Side-chain substitutions in a nanobody against a Paenibacillus LpdD-like protein

The target was an LpdD-like chaperone-like domain-containing protein from Paenibacillus: MSETYNEAVLPGADIRVEAIRQGRDWLFLVSGGDAHIGAVSTSWIEAGQWKVATHTVPGHREDELSAAMALHAAEALGTTVTVAAGIHYDKLRKEDIAEVVEQAWRRFTIELDRVSR

The starting binder was a nanobody of 122 residues: QWQLVESGGGLVQAGGSLRLSCTASGFIALFPVMGWYRQTAGNEREWVAFITLLGSTNYADSVKGRFTISRDNAKNTVYLQMNSLKPEDTAVYYCAAAANARRILRGSGVYWGQGTPVTVSS

Predicted structure:
Amino acid sequence: MSETYNEAVLPGADIRVEAIRQGRDWLFLVSGGDAHIGAVSTSWIEAGQWKVATHTVPGHREDELSAAMALHAAEALGTTVTVAAGIHYDKLRKEDIAEVVEQAWRRFTIELDRVSR
Amino acid sequence: QWQLVESGGGLVQAGGSLRLSCTASGFIALFPVMGWYRQTAGNEREWVAFITLLGSTNYADSVKGRFTISRDNAKNTVYLQMNSLKPEDTAVYYCAAAANARRILRGSGVYWGQGTPVTVSS
């Protein structure tokens, strides 16, 4: 039964995004696969410019994704946003990486639109 | 902590070709939509084309059939092949990145490169 994985399960199909309100600000949790936190990014506005800072768990590569999402959501919502990302899939092929990133952004955008209303 | 760096602009005669490049670095490289805008003197920026991470492409009517957008995800680079150039194509061309197609089409919430000038002489 170790070979029952074989249907066209798109890489990243299990990605989940949860938005948590902190007063006027937001935290987004982005998780997928064997998820554990790889990076946390916070974006805020300072003198008319959106800034971002990221803390990365050593050995993890979610830092660019969490930073991009935090910056985007902060600008869209007009407030401070933190994104914590934990997305891990074993044996991901190079072409599958683009699919995972696309799915993460699709799910993130859906949740961002929901909370923007 | 991010860059969009354009190259490939210059002077070309009408009917000629140019290939623009835009390389993304930092967090902007993971944005799902990249594309090109252009701006002529005295006018607002005009959308030209965009491409998604998965390779889906879209073009403004004024460039369909003459321009081709492509990307190399391994290099985080997007290209604009411009053929059959006309003097009306003279503009500063800007690389753009956005979280979705709606933003890139509206020009709102878009991250911009510094621009590369293209001059098409008659």

Residues are numbered sequentially along each chain, not by an antibody scheme. All structures were computed, and each effect reported here rests on a model's assessment of the interface, not on measurement.

The site lay mainly on two helical stretches of the target. One carried E64, L65, A68, L71, H72 and E75, and the other A98, E99, V101, E102 and W105, so that nonpolar side chains were mixed with glutamates. The starting binder met this surface with F27, L30, F31 and P32 of CDR1, L53 and L54 of CDR2, and A99, R103 and Y111 of CDR3.

1. The first mutant was L30H/R103F. Binder L30 had rested against target E64 and L65, with a backbone hydrogen bond to W105, while binder R103 touched target H72. Given both substitutions, the binder was expected to bind worse, and the starting design was kept. The mutant could not be placed reliably on the target. Either a more polar residue at 30 or the loss of charge at 103 might have been responsible.

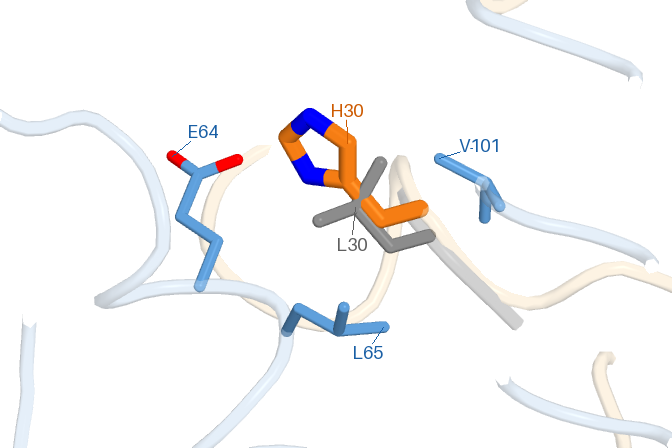
L30H beside target E64, L65 and V101, with the old side chain in gray, the new one in orange and target residues in blue. Only one of the repeated predictions is pictured each time, with dashes for its possible hydrogen bonds; some don't hold up in repeat predictions, and the text doesn't count them.

2. A99L enlarged a CDR3 alanine that lay against target H72 and W105. According to the structural model, the substitution decreased binding. No dependable pose emerged, but the space beside these two rings may have been too tight for a long, branched side chain.

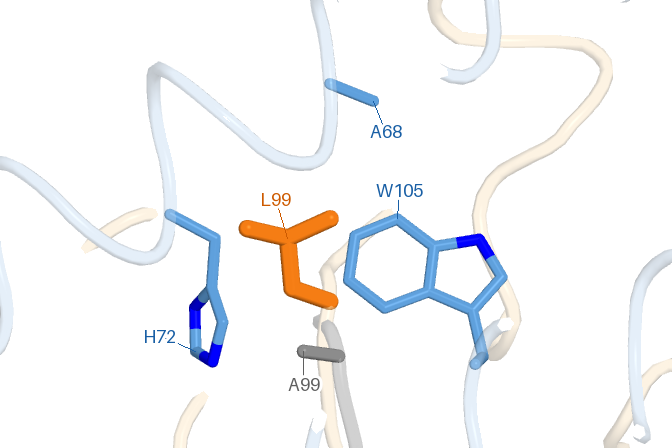
A99L with target A68, H72 and W105.

3. F31Y added a hydroxyl to the CDR1 ring that contacted target A68 and W105. The variant showed reduced predicted binding, and its position on the target was uncertain. A hydroxyl is costly to bury without a hydrogen-bond partner, which may have mattered in this largely nonpolar spot.

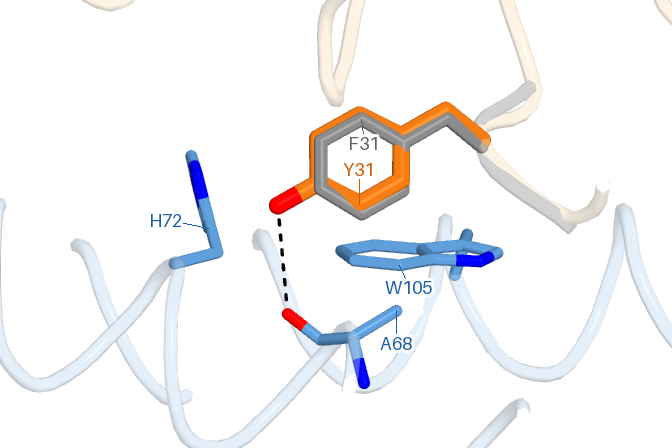
F31Y with target A68, H72 and W105.

4. F27R replaced a CDR1 ring that lay across target V52, E64, A67, A68 and L71. With arginine there, the binder was predicted to bind worse. The model settled on no clear arrangement. Although target E64 offered an opposite charge, the rest of the patch was nonpolar and probably suited phenylalanine better.

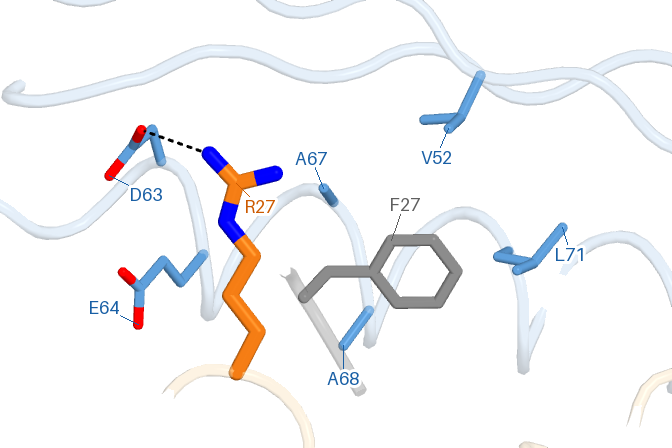
F27R with target V52, D63, E64, A67, A68 and L71.

5. F31L exchanged the binder's ring at target A68 and W105 for a smaller aliphatic group. In the model this decreased binding and left the pose unresolved. Together with F31Y, the result suggested a need for both the flat shape and the nonpolar edge of phenylalanine.

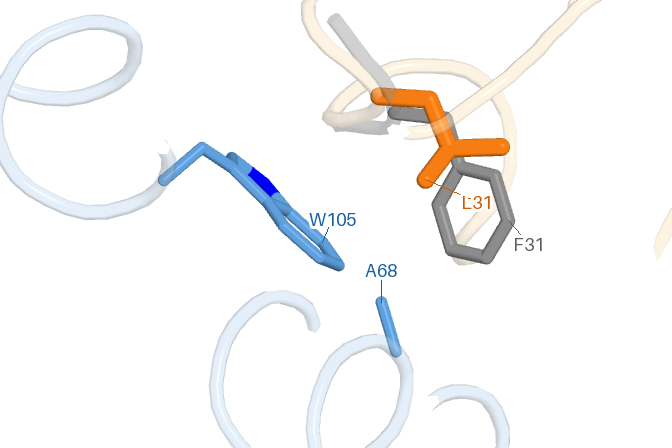
F31L with target A68 and W105.

6. L30G/F31L repeated that substitution and also removed the binder side chain that touched target E64 and L65. The mutant showed reduced computed binding, with no trustworthy pose. Glycine offers little packing surface and loosens a loop, but since F31L was unfavorable alone, the part played by L30G remained unknown.

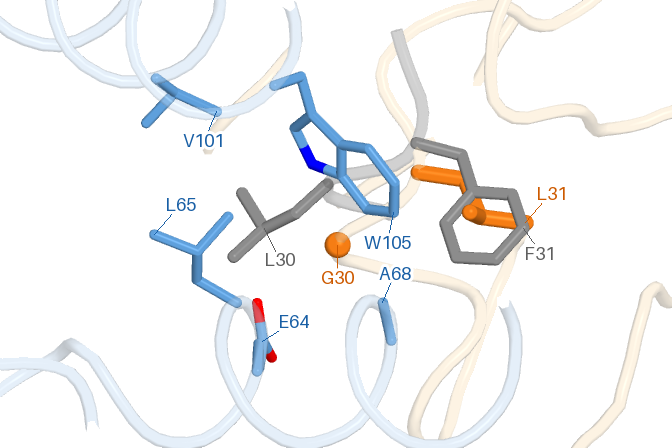
L30G/F31L with target E64, L65, A68, V101 and W105.

7. L53S put a small polar residue in place of the CDR2 leucine that leaned on target V101. So altered, the binder was expected to bind worse. Its contacts could not be assigned with confidence, though serine was presumably too short and polar to cover the valine.

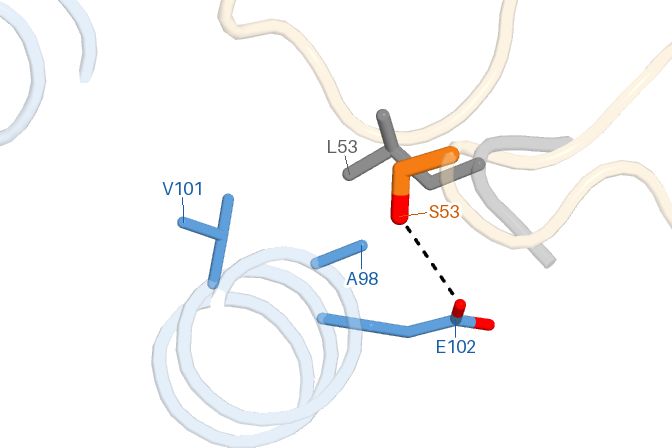
L53S with target A98, V101 and E102.

8. L54N changed the neighboring leucine, which lay along target A98, E99 and E102. According to the model, binding was essentially unaffected. Binder N54 hydrogen-bonded to both glutamates, and binder T52 and the backbone of L53 gained hydrogen bonds to target E102. These bonds may only have repaid the lost packing and the cost of displacing water.

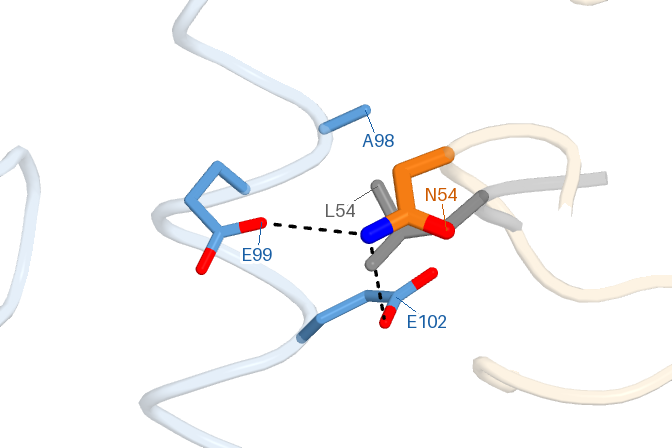
L54N with target A98, E99 and E102.

9. L54H placed an imidazole where the same leucine had met target A98, E99 and E102. The variant showed about the same predicted binding as the starting design. Like asparagine, histidine hydrogen-bonded to both glutamates and gave up contact with A98, apparently another even exchange.

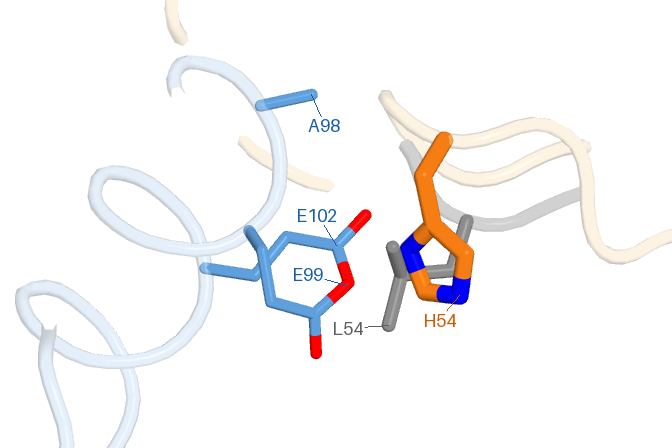
L54H with target A98, E99 and E102.

10. L54R brought a positive charge to that position beside target A98, E99 and E102. Given arginine, the binder was expected to bind much as before. It kept all of the leucine's partners and added a salt bridge to target E99 and a backbone hydrogen bond to E102. The position may have been exposed enough for water to compete with such bonds, and leucine was retained.

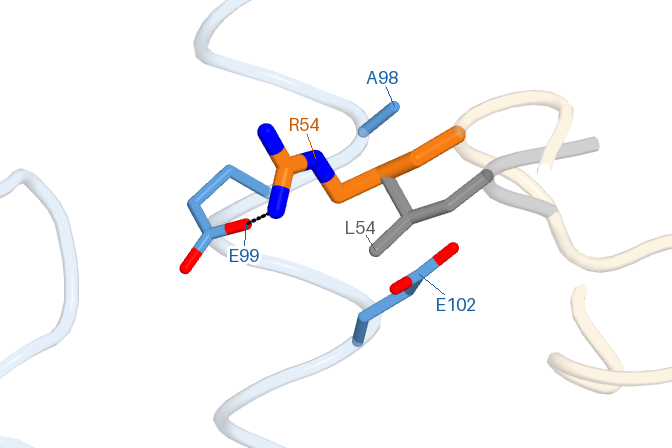
L54R with target A98, E99 and E102.

11. I28A shortened a CDR1 residue that had no consistent contact with the target. The substitution left modelled binding about the same and was not carried forward. Alanine made no lasting contact either, suggesting that this side chain contributed little to the interface.

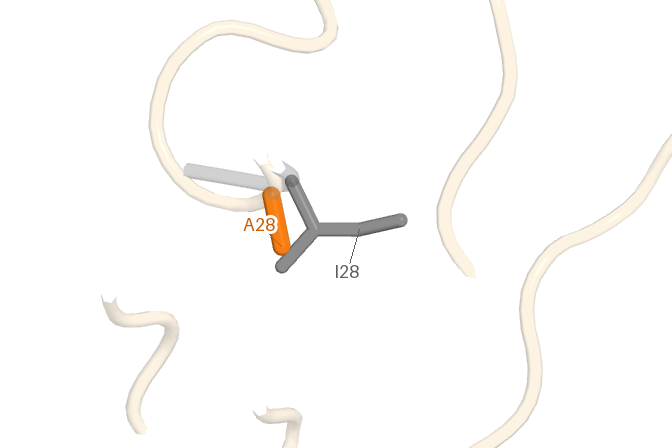
I28A, with no target residue near enough to be drawn.

12. L30M/A99P altered both the CDR1 leucine at target E64 and L65 and the CDR3 alanine at target H72 and W105. The mutant showed greatly improved predicted binding and became the best design so far. Both new residues kept the old partners, including the backbone hydrogen bond from position 30 to target W105, while binder R103 left target H72. The contacts alone thus did not explain the gain. Flexible methionine may have fitted more closely, or compact proline may have stiffened CDR3, but neither was tested alone.

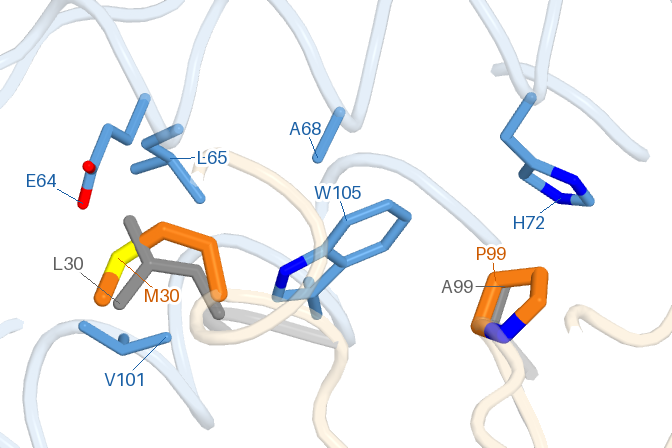
L30M/A99P with target E64, L65, A68, H72, V101 and W105.

13. L105R, made on the L30M/A99P background, replaced a CDR3 leucine that had no regular partner on the target. With this substitution, the binder was predicted to bind far worse. The arginine found no steady partner either. Binder R103 gained a salt bridge to target D113 and binder L53 a backbone hydrogen bond to target E102, while binder F27 lost target E64. These shifts did not account for so large a loss, and the leucine may instead have supported the shape of the loop.

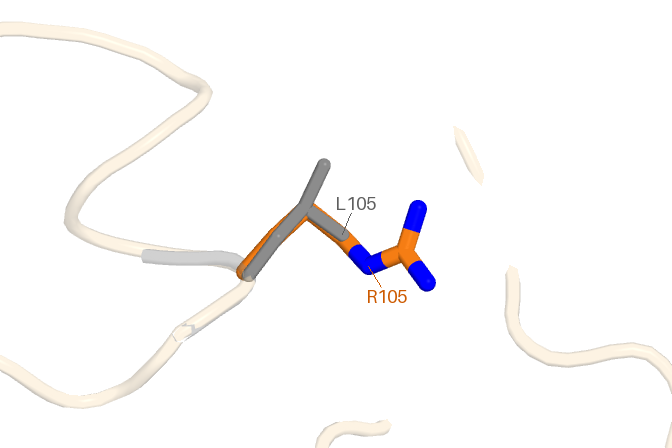
L105R, with the old binder laid onto the new pose and no target residue near enough to be drawn.

14. N100D converted a CDR3 amide that only grazed target H72 into a carboxylate. According to the structural model, it greatly increased binding, making L30M/A99P/N100D the best design so far. Binder D100 lay against target T109 and hydrogen-bonded to it, and binder P99 reached T109 too. Binder M30 gained target A68 and binder L53 gained target A98, whereas binder F27 lost target E64 and A67, and binder F31 lost target A68. A carboxylate is a good acceptor for a threonine hydroxyl, and this bond plausibly anchored CDR3.

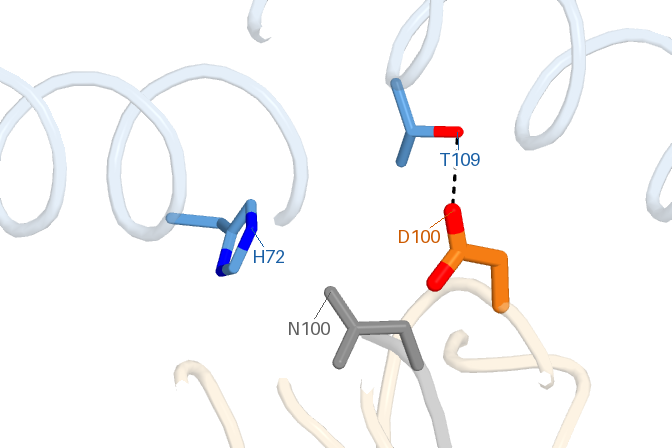
N100D with target H72 and T109.

15. P99A/D100G removed the binder proline that touched target H72, W105 and T109, together with the aspartate bonded to T109. The mutant showed sharply reduced predicted binding. Alanine still met H72 and W105, but neither new residue held T109. Binder R102 also lost a salt bridge to target D113, and new contacts from binder Q1 and F27 to target V52 evidently did not compensate. A looser CDR3 was a likely cause, though the two substitutions could not be separated.

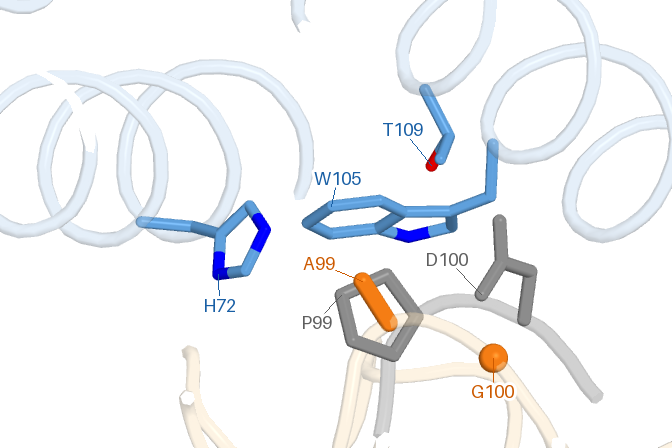
P99A/D100G with target H72, W105 and T109.

16. F27K/P99A paired the same proline reversion with a lysine in place of the ring on target A68 and L71. Given this pair, the binder was expected to bind far worse. Binder K27 lay on target V52 and A67 instead, binder A99 did not reach target T109, and binder D100 lost its hydrogen bond there. The result echoed F27R, but the missing proline, which may have helped to position the aspartate, could also have contributed.

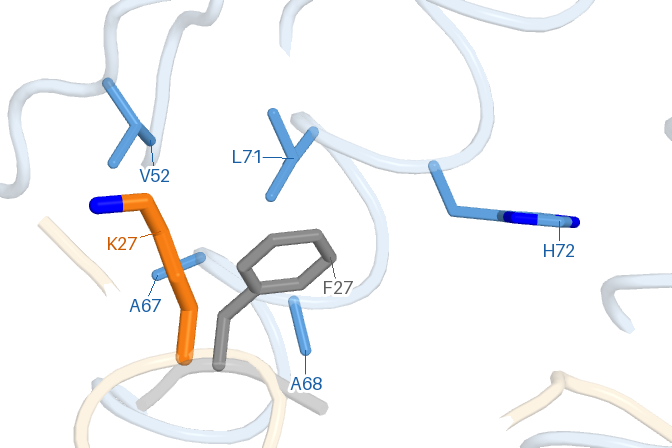
F27K with target V52, A67, A68, L71 and H72.

17. L53F enlarged the CDR2 leucine, which by now contacted target A98, V101 and E102. In the model it strongly decreased binding. Phenylalanine kept those partners and added a backbone hydrogen bond to E102, so the local contacts did not explain the loss. Farther off, binder M30 gained target V101 and binder R103 left target T109, hinting that the bulky ring had shifted the binder's seating.

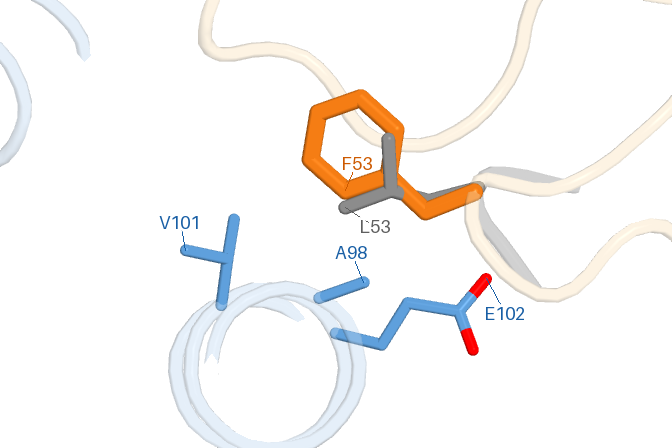
L53F with target A98, V101 and E102.

18. G109H added a side chain to a CDR3 glycine that only brushed target H72. The variant showed reduced computed binding. Histidine settled against target H72 and A76, and binder F27 regained target V52, E64 and A67. However, binder M30 lost target A68, and target T109 lost both its contact with binder P99 and its hydrogen bond to binder D100. The added bulk may have drawn the binder away from more valuable interactions.

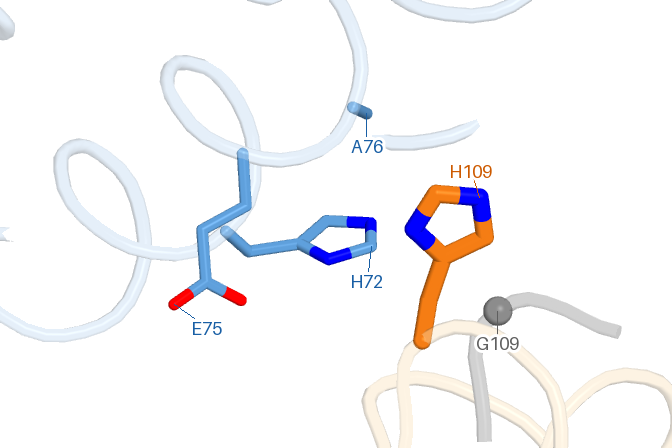
G109H with target H72, E75 and A76.

19. L53R/R102Y replaced the leucine on target A98, V101 and E102 and the CDR3 arginine paired with target D113. With both substitutions, the binder was predicted to bind far worse. Binder R53 touched only target A98, binder Y102 had no stable partner, and binder D100 no longer packed against target T109. The loss of nonpolar packing, of the salt bridge, or of both probably lay behind the result.

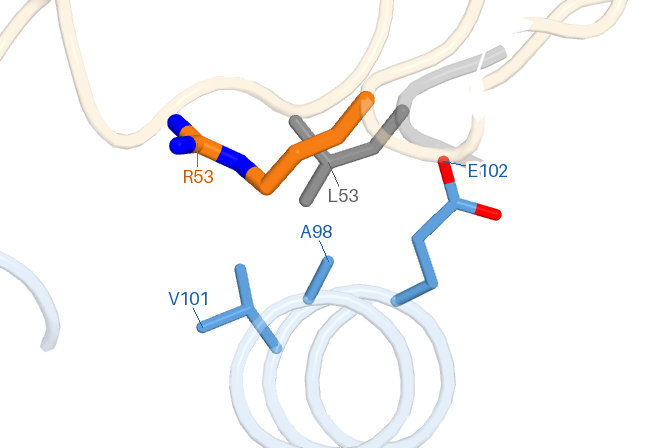
L53R with target A98, V101 and E102.

The best design overall was L30M/A99P/N100D, which had a confidently modelled interface and was predicted to bind far better than the starting nanobody: QWQLVESGGGLVQAGGSLRLSCTASGFIAMFPVMGWYRQTAGNEREWVAFITLLGSTNYADSVKGRFTISRDNAKNTVYLQMNSLKPEDTAVYYCAAAPDARRILRGSGVYWGQGTPVTVSS

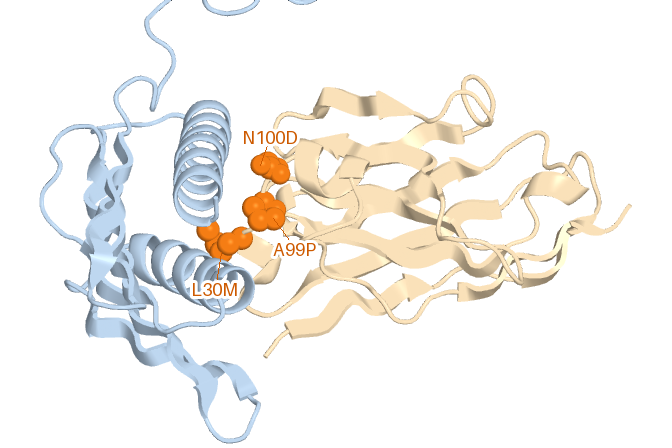
The final complex, with the target in pale blue, the binder in pale orange and the side chains that differ from the start as orange spheres.

The predictions favored a binder with a closely fitted nonpolar center. In CDR1 this meant F27 on target A68 and L71, M30 on target E64, L65 and A68, and F31 and P32 against target W105. In CDR2 it meant a medium-sized aliphatic residue, L53, on target V101. In CDR3 they favored a compact residue at 99 against target H72 and W105, with proline scoring well in combination with M30, and an aspartate at 100 to accept a hydrogen bond from target T109. Further polar contacts completed the modelled interface: binder R102 and R103 formed salt bridges with target D113, and binder Y111 hydrogen-bonded to target H72 and E75.

Binder position 28 tolerated alanine, and position 54 tolerated asparagine, histidine or arginine, all without predicted gain. The predictions disfavored a positive charge at binder 27 or 105, tyrosine or leucine at 31, serine or phenylalanine at 53, leucine at 99 and histidine at 109. Additional contacts were not enough in themselves, particularly when they came at the expense of CDR3's hold on target T109.